Tuning an antibody Fv against ribosomal protein eL33

The target is large ribosomal subunit protein eL33 from Tetrahymena thermophila: MAKTSTSPVAPTRLWVKAAFTGFRRSKHTQNSNQALLKLQNVNTKEDVAFYQGKRVVYIYKGQKKNGSNYRTIWGRIGKAHGNNGVAVARFAHNLPPQAIGSVLRVMLYPNRA

The starting binder is an antibody Fv: VH: QVQLQESGPGLVKPSETLSLTCTVSGFSIDLFFDHWVRQAPGKGLEWLGVIDDEGNTAYNTPFTSRLTISVDTSKNQFSLKLSSVTAADTAVYYCARQQHLALKHWGQGTLVTVSS VL: EIVLTQSPDFQSVTPKEKVTITCRASQSVGKSLHWYQQKPDQSPKLLIKHATYLESGIPSRFSGSGSGTDFTLTINSLEAEDAATYYCQQSYDLPLTFGQGTKLEIK

Numbering runs sequentially along each chain, without an antibody scheme. Binder residues are marked heavy or light, and all others belong to the target. The structures and binding effects here are model predictions, and experiments might tell a different story.

At the start, the heavy chain covers a hydrophobic patch of L14, V16 and L108, while heavy H100 nestles among V42, D47, F50 and Y51. The light chain meets E46, A49 and F50, along with the loop carrying Y109 and P110. Each mutant is built on the running best and compared with it.

Following heavy L31Q/L101G, the binder is predicted to bind far more strongly. In CDR-H1, leucine rested on V16 and Q40; glutamine keeps V16 and hydrogen bonds to the backbone of W15 and K17. In CDR-H3, glycine gives up leucine's packing on L108 and Y109. The pose shifts, and light K49 and H50 bond to D47. The new amide, the extra room or both may be responsible, and this mutant becomes the running best.

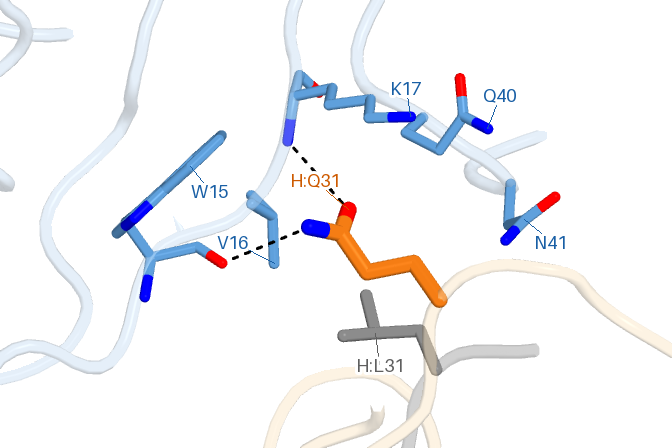
Heavy L31Q beside W15, V16 and K17, with the old side chain gray, the new one orange and target residues blue. In every panel, a dashed line is a polar contact in that particular model; a bond that most other predictions lack is treated as absent in the text.

Heavy D52S with light D93E, versus the running best: the mutant binds slightly tighter in the prediction. Serine in CDR-H2 mostly lets go of L14. In CDR-L3, aspartate lay against P110, whereas the longer glutamate reaches a salt bridge with R112. That bridge could help, as could removing a charge beside a leucine. Both swaps are kept.

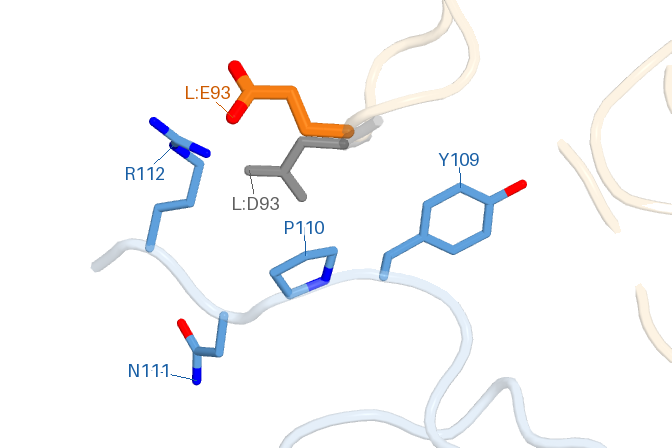
Light D93E near target P110, N111 and R112.

The predicted effect of light H50R/L94M on binding is negative. Arginine in CDR-L2 trades histidine's hydrogen bond with D47 for one to the A49 backbone, while methionine sits on Y109 as leucine did. The salt bridges from light K49 to D47 and heavy D30 to K17 disappear, a plausible cost. Neither swap is kept.

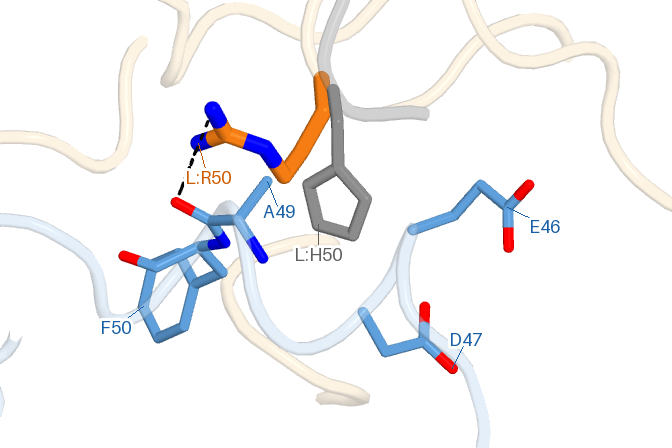
Light H50R beside target D47, A49 and F50.

With heavy F33V and light Y53K, predicted binding goes down, so the pair is dropped. The CDR-H1 phenylalanine spanned L14, V16 and L108, and valine only grazes the last two, probably leaving the patch poorly covered. Lysine lies against E46 as tyrosine did, without forming a salt bridge. The bridges to K17 and D47 are lost here too.

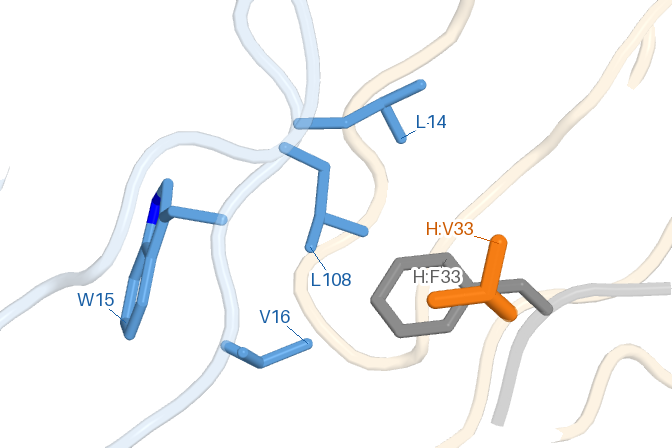
Heavy F33V with target L14, V16 and L108.

The mutant carrying heavy A58E and light G30R/S32N/S91A is modelled on par with the running best. Glutamate gives CDR-H2 a new contact with L14, but the three light-chain residues only skim the target around F50, Q52, G53 and Y109. Such marginal contacts seem to add little, and the running best stands.

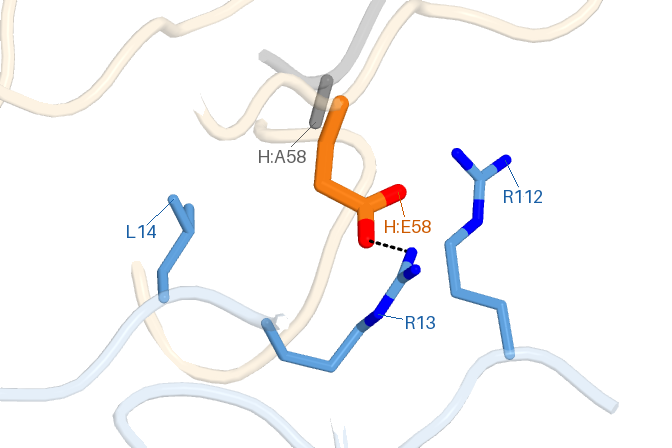
Heavy A58E near target R13 and L14.

Following heavy I29Y and light S91A, the binder is expected to bind about as strongly as before. Tyrosine in CDR-H1 settles against N41, which isoleucine hardly reached, and alanine remains at the fringe of Y109. The light chain gains hydrogen bonds elsewhere but loses the one from light H50 to D47, perhaps an even trade. The swaps are set aside.

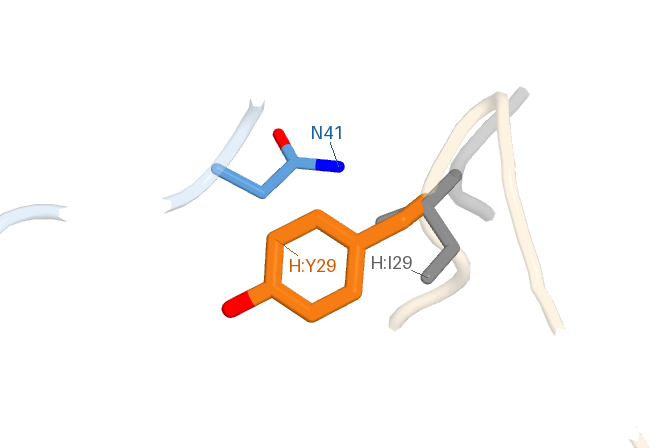
Heavy I29Y beside target N41.

Heavy A102S with light G30R/S32N/Y92Q, versus the running best: the mutant is predicted to bind tighter, and it takes over. In CDR-L1, arginine reaches Q52 where glycine made no steady contact, and asparagine presses on F50, which serine only brushed. Light Q92 stays peripheral, and heavy S102 has no stable partner. The CDR-L1 pair already appeared in a neutral mutant, so the accompanying swaps seem to matter, though their contacts do not show how.

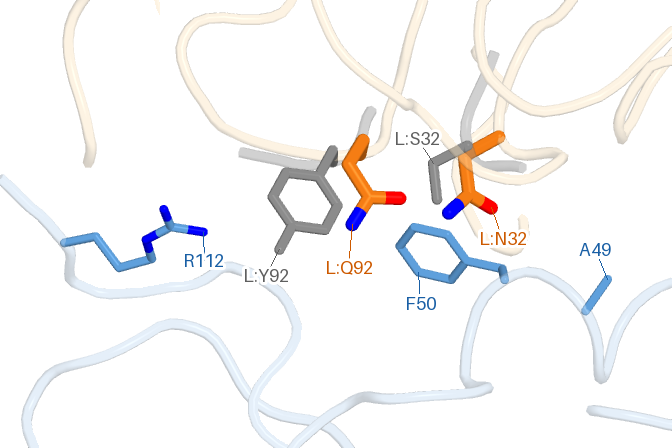
Light Y92Q and S32N with target A49, F50 and R112.

The computed effect of heavy S52F/N56T/G101W with light L94Y is strongly negative, and the mutant is discarded. The old residues lay by L14, T12, F50 and Y109, respectively, but the new binder cannot be placed reliably enough to read its contacts. Adding three aromatic side chains may overcrowd the interface, though no single swap can be blamed.

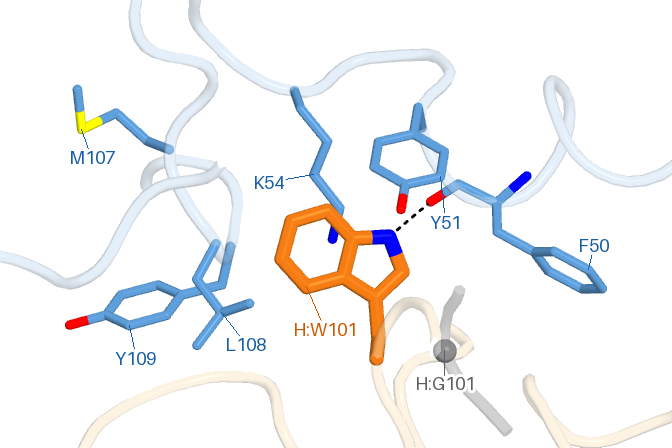
Heavy G101W with target F50, L108 and Y109.

With heavy E54F and light Y53F, predicted binding stays put, as does the running best. The CDR-H2 glutamate just reached W15; phenylalanine instead meets M1, A2 and T4, a terminal stretch that may be too mobile to offer much. Light F53 still rests on E46, suggesting that the tyrosine hydroxyl is dispensable.

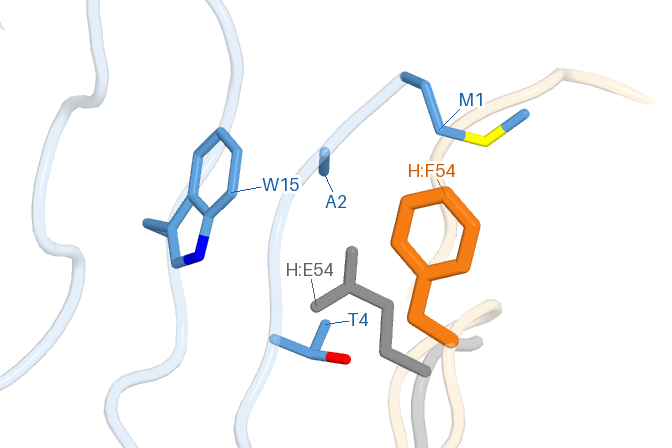
Heavy E54F with target M1, A2, T4 and W15.

The light T52S/E93I mutant performs on par with the running best in the prediction and is not adopted. Light position 52 makes no lasting contact either way. Light E93 by now leans on P110, and isoleucine does the same, so a charge appears unnecessary there.

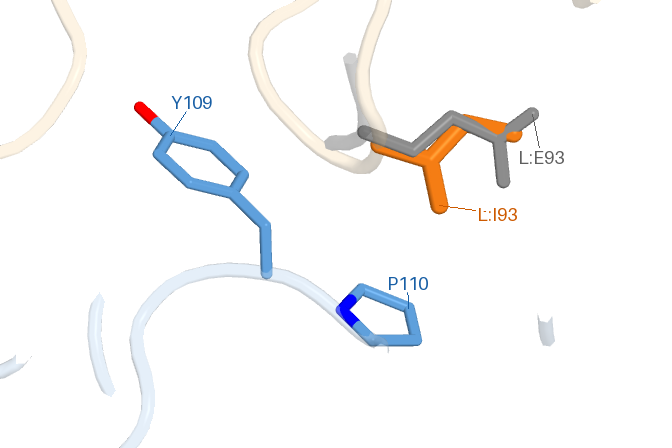
Light E93I beside target Y109 and P110.

Following heavy I29Y and light N32Y, the binder is predicted to bind more weakly. Heavy Y29 stays on N41, and light Y32 keeps F50 while adding hydrogen bonds to the backbone of F50 and Q52. However, light H50 loses its bond to D47, and heavy Q31 and H100 lose some packing. Since heavy I29Y was tolerated earlier, the bulk of light Y32 is the likelier cause. Both swaps are dropped.

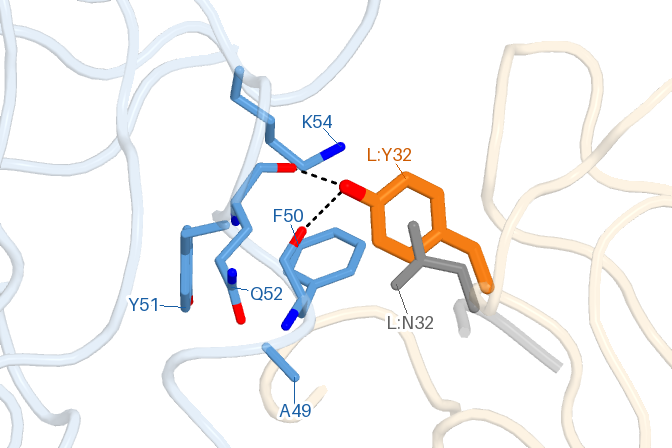
Light N32Y beside target F50 and Q52.

Heavy Q98W with light K49R, versus the running best: the mutant is computed to bind slightly more weakly and is left behind. Arginine preserves the framework salt bridge to D47. Tryptophan in CDR-H3 exchanges glutamine's hydrogen bond to Y109 for packing on F50 and L108, while heavy H100 loses touch with N41 and F50. The large ring may displace a little more than it contributes.

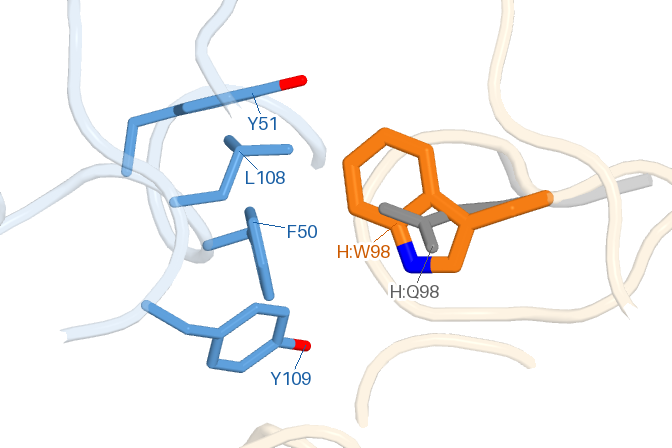
Heavy Q98W among target F50, L108 and Y109.

The predicted effect of heavy I29D with light N32S is neutral. Aspartate hydrogen bonds to N41 where isoleucine packed against it, and serine withdraws to the edge of F50. These changes may cancel, or both may be minor. The running best is unchanged.

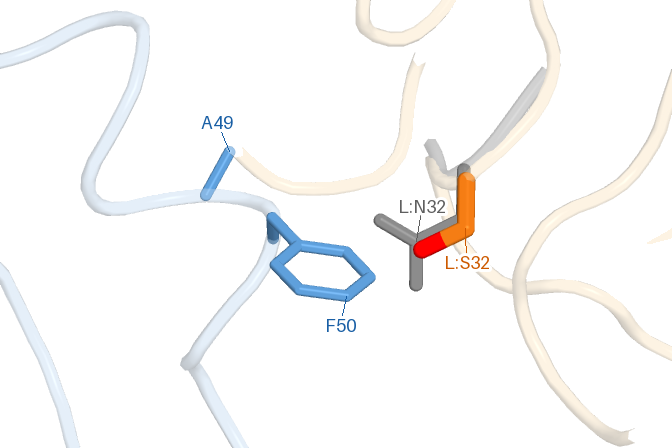
Light N32S near target A49 and F50.

With heavy F33L and light N32W, modelled binding goes down. Leucine holds L14 and L108 but misses V16, and tryptophan extends asparagine's F50 contact to A49. Meanwhile, polar links from heavy D30 to K17, heavy Q31 to W15 and heavy Q98 to Y109 vanish. The added packing apparently fails to cover those losses, so neither swap stays.

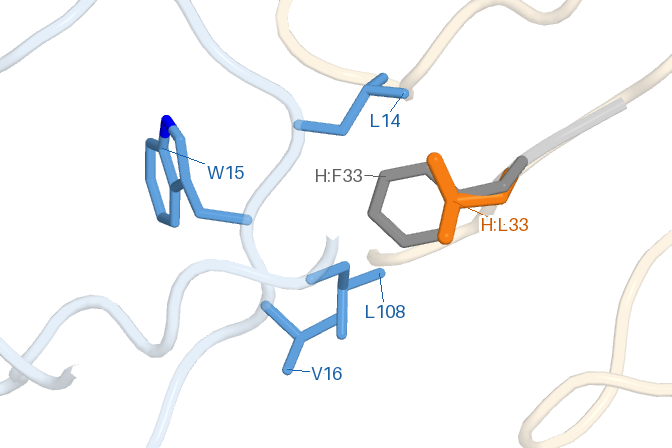
Heavy F33L with target L14, V16 and L108.

The mutant pairing heavy F33L with light E93V is predicted to match the running best, which stays in place. Leucine again loses V16, and valine takes over glutamate's contact with P110. Leucine thus seems adequate on the hydrophobic patch, pointing to light N32W as the previous mutant's main problem.

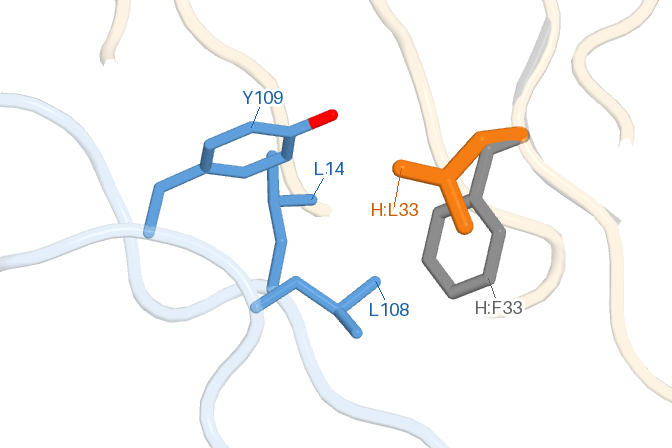
Heavy F33L near target L14, L108 and Y109, with the old binder laid onto the new pose.

Following heavy I29D/G101L and light N32S/Q92Y, the binder is expected to bind more weakly, and nothing is carried forward. Heavy L101 regains L108 and Y109, but heavy D30 loses its bridge to K17 and heavy Q98 its bond to Y109. Heavy D29 remains on N41, light S32 leaves F50, and light Y92 stays marginal. Heavy I29D with light N32S was neutral, so suspicion falls on the restored leucine, the restored tyrosine or both.

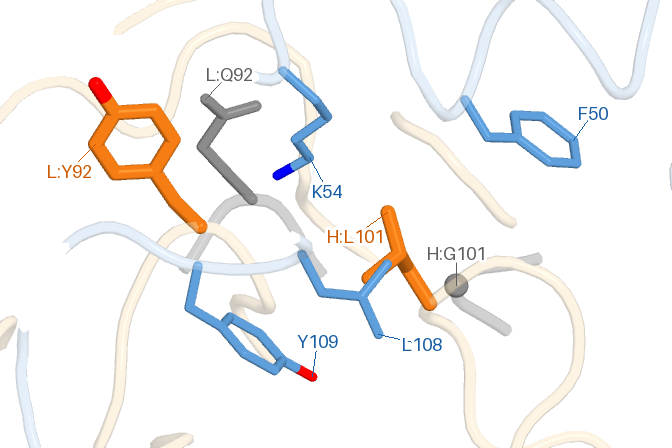
Heavy G101L and light Q92Y with target F50, K54, L108 and Y109.

Heavy F32Y/F33Y/Q98M with light T52S, versus the running best: predicted binding is about the same, so the swaps are not kept. Heavy Y33 retains L14 and L108 and bonds to the W15 backbone, which heavy Q31 releases. Methionine forfeits glutamine's bond to Y109, and the other two positions stay off the target. That bond to Y109 looks expendable in this setting.

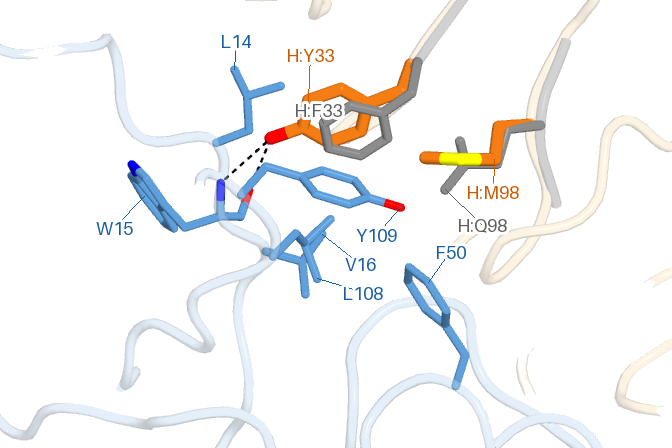
Heavy F33Y and Q98M with target L14, W15, L108 and Y109.

The predicted effect of heavy I29H/V50F is negative, and the pair is rejected. Histidine adds a hydrogen bond to the existing N41 contact. Phenylalanine in CDR-H2 lies against L14 and Y109, where valine only grazed L14. Yet heavy Q31 loses its bond to W15, and heavy H100 and light H50 lose some packing, suggesting that the new bulk nudges established contacts apart.

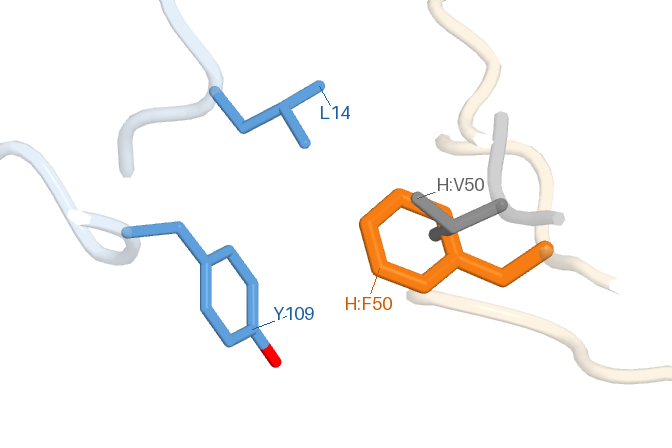
Heavy V50F with target L14 and Y109.

The best design overall carries heavy L31Q/D52S/L101G/A102S and light G30R/S32N/Y92Q/D93E. It is predicted to bind far better than the start, with a confidently modelled interface.

Its sequence is: VH: QVQLQESGPGLVKPSETLSLTCTVSGFSIDQFFDHWVRQAPGKGLEWLGVISDEGNTAYNTPFTSRLTISVDTSKNQFSLKLSSVTAADTAVYYCARQQHGSLKHWGQGTLVTVSS VL: EIVLTQSPDFQSVTPKEKVTITCRASQSVRKNLHWYQQKPDQSPKLLIKHATYLESGIPSRFSGSGSGTDFTLTINSLEAEDAATYYCQQSQELPLTFGQGTKLEIK

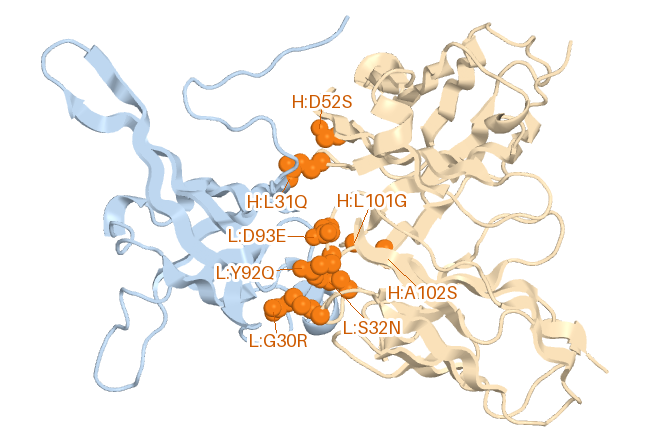
The final complex, with the target pale blue, the binder pale orange and side chains that differ from the start as orange spheres.

So what does eL33 want from a binder? The predictions favor a hydrophobic contact flanked by well-placed polar groups. Heavy position 33 suits a sizeable side chain over L14 and L108: phenylalanine, with leucine or tyrosine tolerated, while valine appears too small. Beside it, heavy Q31 bonds to the backbone of W15 and K17, and heavy D30 pairs with K17. Heavy H100 fits among V42, D47, F50 and Y51, next to a glycine at heavy 101 that arrived together with heavy Q31 in the largest gain.

On the light chain, the predictions favor lysine at 49 and histidine at 50 engaging D47, a ring at 53 against E46, leucine at 94 on Y109, and a small polar residue at 32 by F50. Light 93 and heavy 29 accept varied chemistry. The main thing to avoid is extra bulk at light 32 or heavy 101, and possibly at heavy 50 and 98. Those swaps all came in company, but the pattern recurs: a larger side chain can win contacts of its own while the surrounding network frays and predicted binding falls.